Reshaping an antibody interface against a Rho-binding antiterminator

The target was a Rho-binding antiterminator from an Ignavibacteriota bacterium, possibly a single domain of the protein. Its binding site combined the N-terminal loop and adjoining helix with a pair of strands and the turn between them.

Target sequence: MKYNPISCSLYDRIESLAVQKRNLEILFFDNDNNELKLTGFIENIFSSKGAEYIKFSNQNIRLDLIKSISEFEG

Starting antibody Fv: VH: QVQLQQWGAGLLKPSETLSLTCAVYGGSVSGVTWSWIRQPPGKGLEWIGEITPSRGTYYNPSLKSRVTISVDTSKNQFSLKLSSVTAADTAVYYCARLGDLDSDFNIANWGQGTLVTVSS VL: DVVMTQSPLSLPVTPGEPASISCRSSQSLVDDDGDNYLDWYLQKPGQSPQLLIYLASKRFSGVPDRFSGSGSGTDFTLKISRVEAEDVGVYYCMQDIQSPITFGQGTKVEIK

Numbering is sequential within each chain, and binder residues are marked VH or VL. All structures and binding effects were computed, and none was checked by experiment. Each candidate was built on the template, the best design up to that point.

The first candidate combined S to E at position 54 of VH with Q to E at position 98 of VL. The serine had hydrogen-bonded to target E52 and the I6 backbone and rested against I6 and Y11, while the glutamine grazed target S47 and S48. The result was a predicted loss. No reliable binding pose emerged, perhaps because a carboxylate beside target E52 would be repelled.

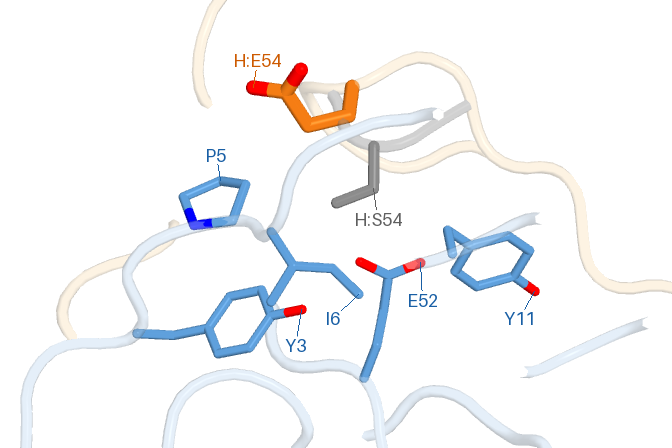
VH S to E at position 54, with the old side chain gray, the new one orange, and target I6, Y11 and E52 blue. Dashes in these pictures mark polar contacts in a single prediction; the description keeps to bonds found in a majority of the models.

Next came L to I at position 98 of VH, where leucine had no lasting target contact. This was predicted to strengthen binding and became the template. Isoleucine only brushed target G50, but VL D96 now met target K49, and VL S99 hydrogen-bonded to the target S47 backbone. The altered branching may have settled neighboring loops.

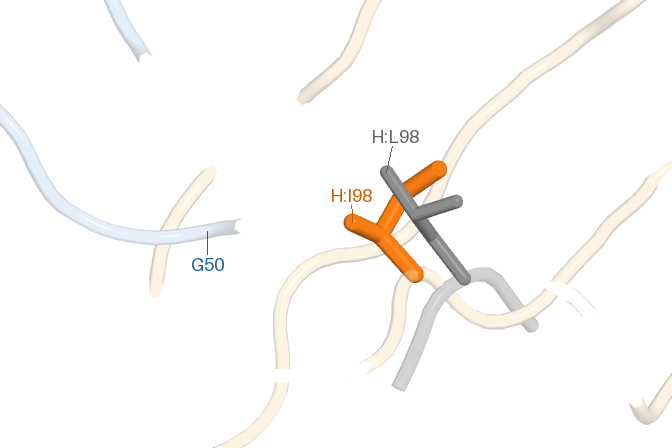
VH L to I at position 98, beside target G50.

Another candidate paired S to H at position 54 of VH with D to S at position 32 of VL, replacing hydrogen-bond partners of target I6 and E52 and of target N31, respectively. A large predicted loss followed. The complex could not be placed with confidence, and histidine may have been too bulky for the serine's niche.

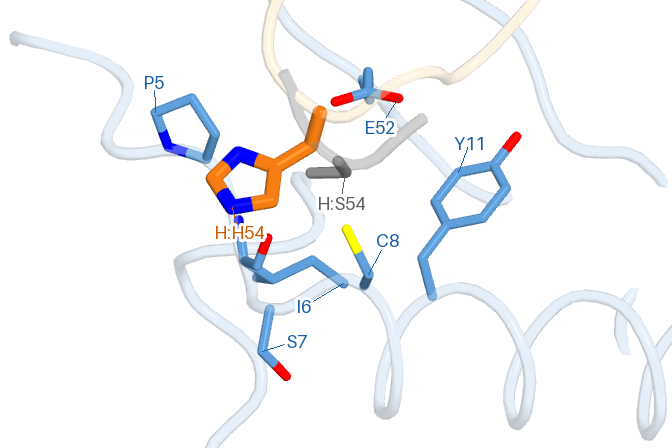
VH S to H at position 54, near target I6, Y11 and E52.

In VH, Y to V at position 58 accompanied F to N at position 105. The tyrosine had lain against target Y11, I45, F46, S47 and E52, hydrogen-bonding to Y11 and E52, whereas the phenylalanine skimmed target K49. The pair was predicted to weaken binding greatly. The pose was uncertain, plausibly because valine cannot cover the surface an aromatic ring does.

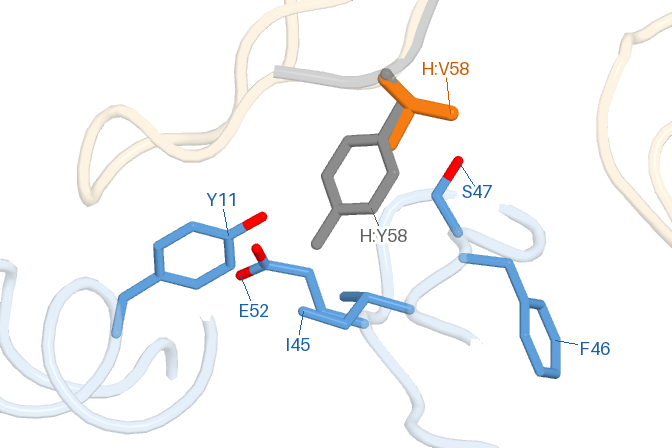
VH Y to V at position 58, overlaid on the template's pose with target Y11, F46 and E52.

T to H at position 52 and Y to T at position 58 then replaced two VH residues that both touched and hydrogen-bonded to target E52. This was predicted to be very harmful. No dependable pose was found. The missing ring was a likely cause, although neither substitution was isolated.

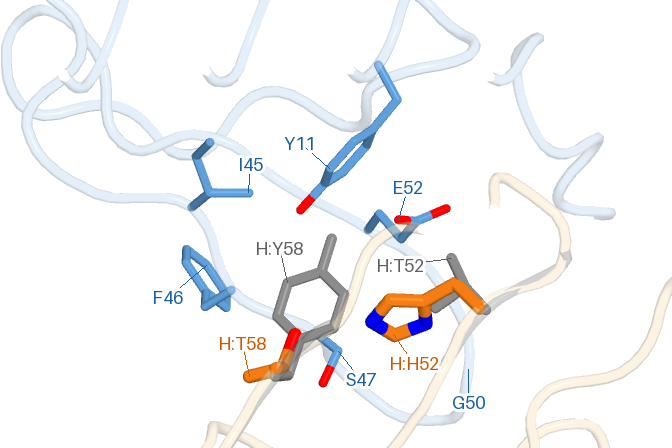
VH T to H at position 52 and Y to T at position 58, overlaid near target F46 and E52.

Y to S at position 58 of VH was tried with D to N at position 96 of VL. The tyrosine had covered the target's strands, and the aspartate had used its backbone to bond with target S48 and K49. The predicted loss was large. The pose was unresolved, again suggesting that a small side chain could not replace the ring.

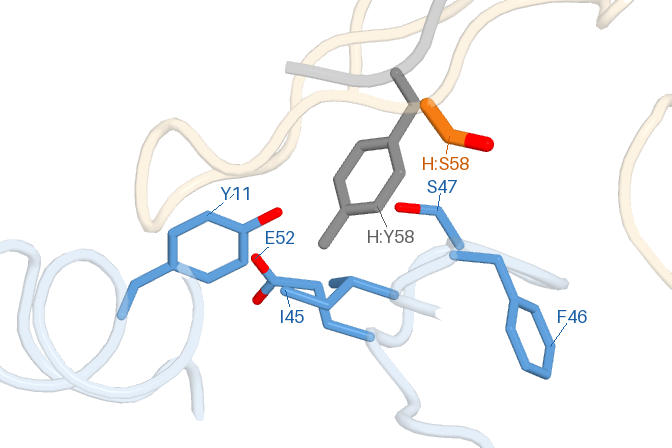
VH Y to S at position 58, with target Y11, I45, F46 and E52.

A single substitution, S to D at position 103 of VH, altered a residue with no persistent target contact. It was predicted to weaken binding sharply. No trustworthy pose resulted, and the contacts did not explain why.

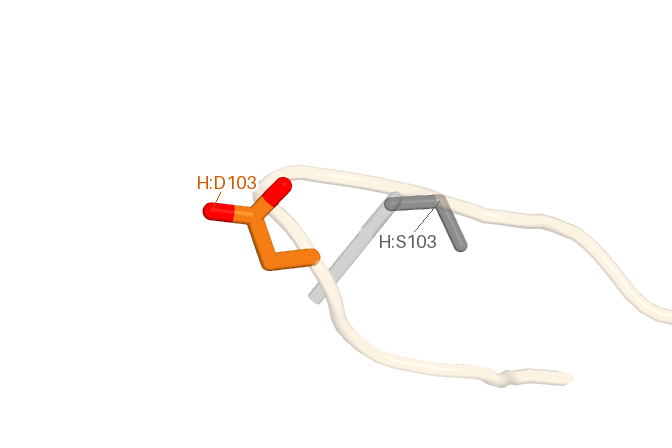
VH S to D at position 103, overlaid on the template's pose with no target residue close enough to draw.

P to G at position 53 and G to E at position 56 came together in VH. The proline had rested on target P5, and the glycine had lightly touched target Y11 and E52. Together they produced a large predicted loss. The pose was unreliable, perhaps because the loop lost proline's rigidity or brought an acid toward target E52.

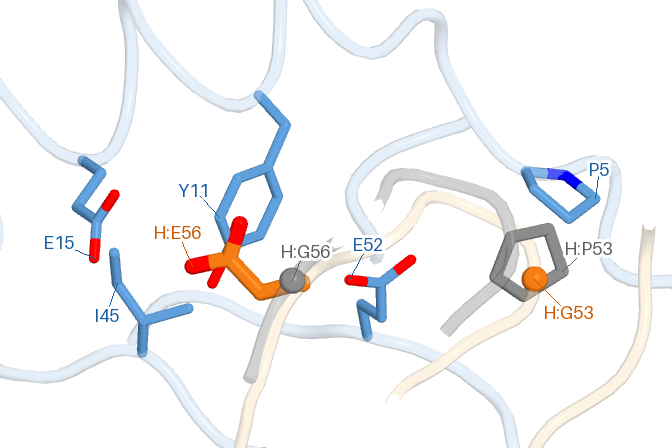
VH P to G at position 53 and G to E at position 56, overlaid near target P5, Y11 and E52.

S to D at position 103 of VH returned alongside F to S at position 105 of VH. Of the old residues, only the phenylalanine had reached the target, grazing K49. This brought a predicted gain, and both substitutions entered the template. The aspartate brushed target K2, while the new serine made no steady contact. Because the aspartate alone had been predicted to harm the same template, replacing the phenylalanine made the difference in this setting, possibly by letting the loop rearrange.

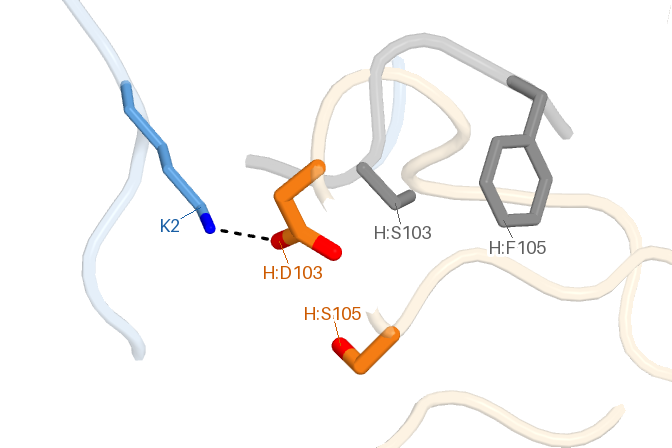
VH S to D at position 103 and F to S at position 105, overlaid on the new pose with target K2.

The next candidate carried T to R at position 52 and Y to F at position 58, both in VH. Each old residue had hydrogen-bonded to target E52, and the tyrosine also to target Y11. Binding was predicted to weaken. Arginine formed a salt bridge with target E52 and bonded to the G50 backbone. Phenylalanine kept the ring's packing without its hydrogen bonds, and VH S54 lost its bond to target I6. Those losses may have outweighed the new charge pair.

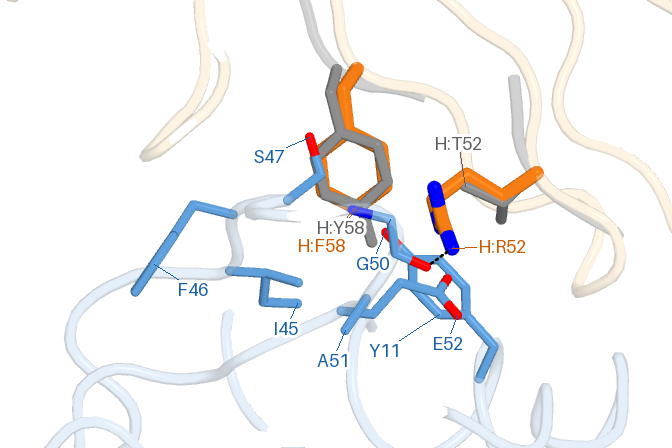
VH T to R at position 52 and Y to F at position 58, with target Y11, G50 and E52.

R to W at position 55 of VH replaced a side chain lying against target C8. It was predicted to be harmful. The antibody adopted a different pose, with the tryptophan backbone bonded to target N31, suggesting that the rigid ring fitted the original site poorly.

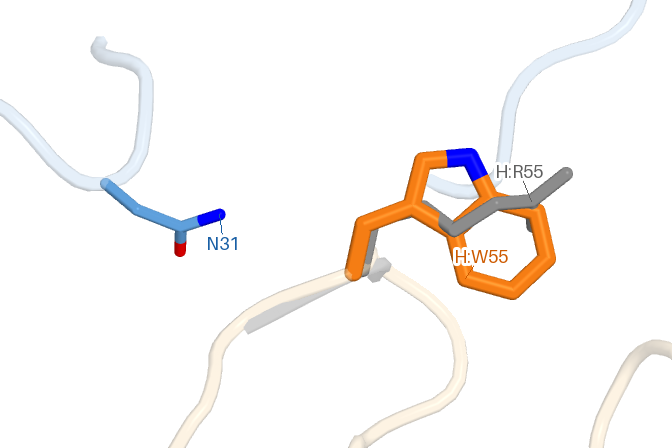
VH R to W at position 55, overlaid on the new pose with target N31.

R to V at position 55 of VH was coupled with Q to T at position 98 of VL, affecting the contact with target C8 and a faint one with S48. A large predicted loss resulted. No convincing pose remained, and valine may have lacked arginine's flexible reach.

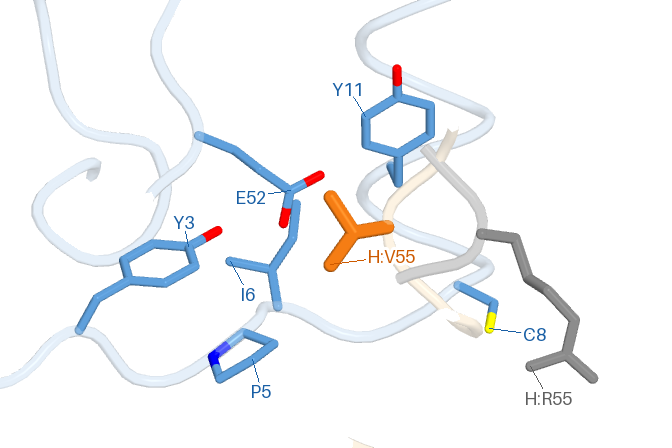
VH R to V at position 55, overlaid near target P5, C8 and Y11.

Y to I at position 58 of VH and Y to E at position 37 of VL replaced rings lying on the target's strands and on its K49, respectively. They were predicted to weaken binding severely. The pose was indeterminate, and any attraction between glutamate and lysine apparently could not repay the lost packing.

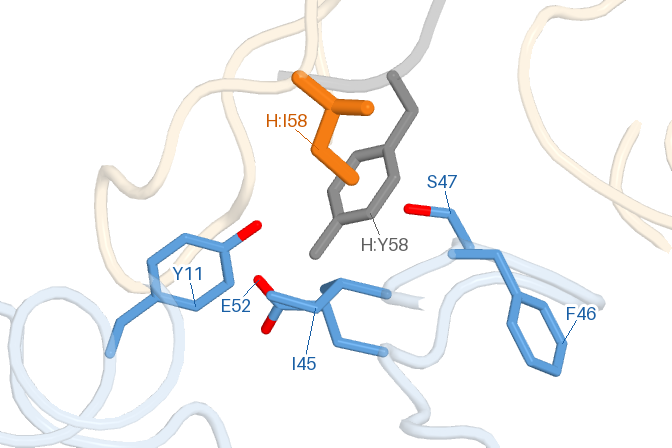
VH Y to I at position 58, near target I45, F46, S47 and E52.

T to E at position 52 of VH came with Q to L at position 98 of VL. The threonine had bonded to target E52, and the glutamine had just reached target S48. This was predicted to be strongly harmful. The pose changed, with the glutamate forming a salt bridge to target R62, possibly after repulsion from target E52.

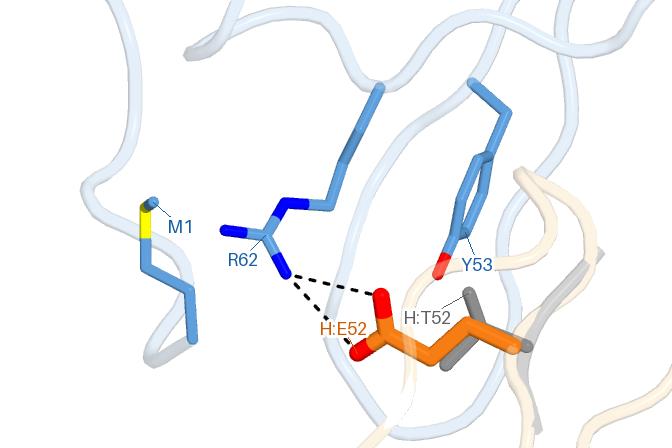
VH T to E at position 52, overlaid on the new pose with target M1, Y53 and R62.

In VL, K to N at position 58 and I to R at position 101 changed residues lacking stable target contacts. The predicted gain was large, and both joined the template. Neither new residue engaged the target steadily, yet VH D104 gained a salt bridge to target K2, VH S105 met target K49, and VL D96 settled against target S48. The effect seemed indirect and could not be assigned to either substitution.

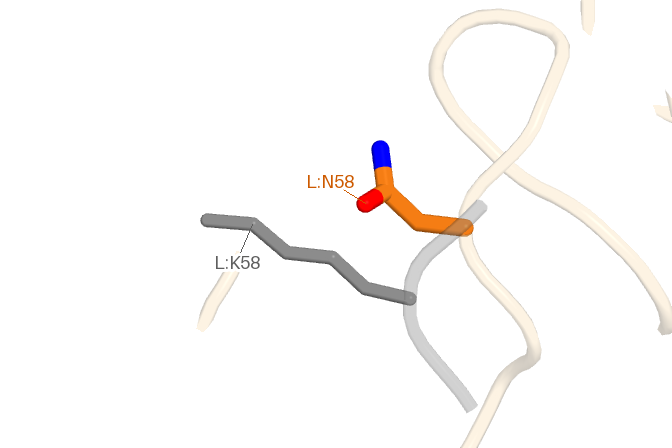
VL K to N at position 58, with no target residue close enough to draw.

T to H at position 52 of VH was then combined with D to N at position 96 of VL. The threonine had bonded to target E52, while the aspartate touched target S48 and bonded to the K49 backbone. The pair was predicted to be helpful and was kept. Histidine lay against target E52, and asparagine retained the backbone-to-backbone bond with K49. VH D104 gained a bond to the target Y3 backbone, and VL D31 a salt bridge to target K49. These may have offset the lost bonds, including those of VH S54 to target I6 and VH Y58 to target Y11. Both substitutions had earlier accompanied removal of VH Y58, further implicating that ring in those predicted losses.

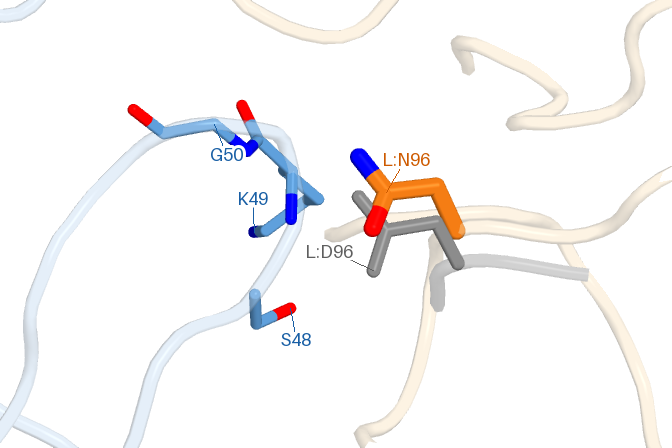
VL D to N at position 96, beside target S48, K49 and G50.

That candidate was the best overall, with a confidently modeled interface and a large predicted gain over the start. It carried H52, I98, D103 and S105 in VH, and N58, N96 and R101 in VL.

Final design: VH: QVQLQQWGAGLLKPSETLSLTCAVYGGSVSGVTWSWIRQPPGKGLEWIGEIHPSRGTYYNPSLKSRVTISVDTSKNQFSLKLSSVTAADTAVYYCARIGDLDDDSNIANWGQGTLVTVSS VL: DVVMTQSPLSLPVTPGEPASISCRSSQSLVDDDGDNYLDWYLQKPGQSPQLLIYLASNRFSGVPDRFSGSGSGTDFTLKISRVEAEDVGVYYCMQNIQSPRTFGQGTKVEIK

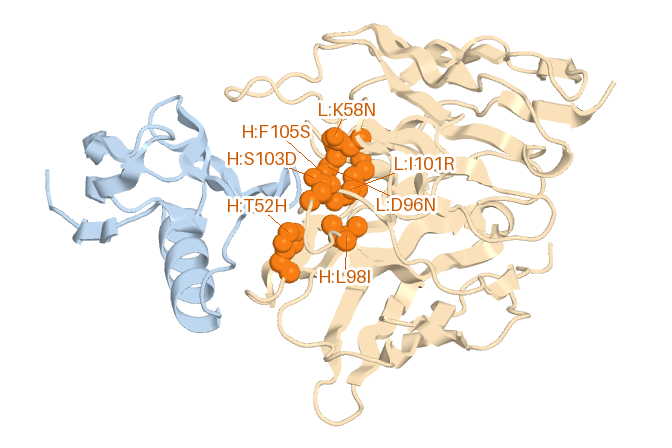
The whole final complex, with the target pale blue, the binder pale orange and substituted side chains as orange spheres.

Overall, the predictions favored tyrosine at VH 58 across the target's strands and a small hydrogen-bonding serine at VH 54 near target E52, alongside VH P53 on target P5 and a long, flexible VH R55 on target C8. VH 52 accommodated threonine or histidine. They also favored acidic partners for the target's lysines, VH D104 for K2 and VL D31 for K49, with VL Y37 flanking K49 and the backbones of VL N96 and I97 holding that turn. Substitutions outside the direct contacts could help, depending on their neighbors. The predictions disfavored candidates with nonaromatic residues at VH 58, acids near target E52, or bulky rings at VH 54 or 55, although most of that evidence came from paired substitutions.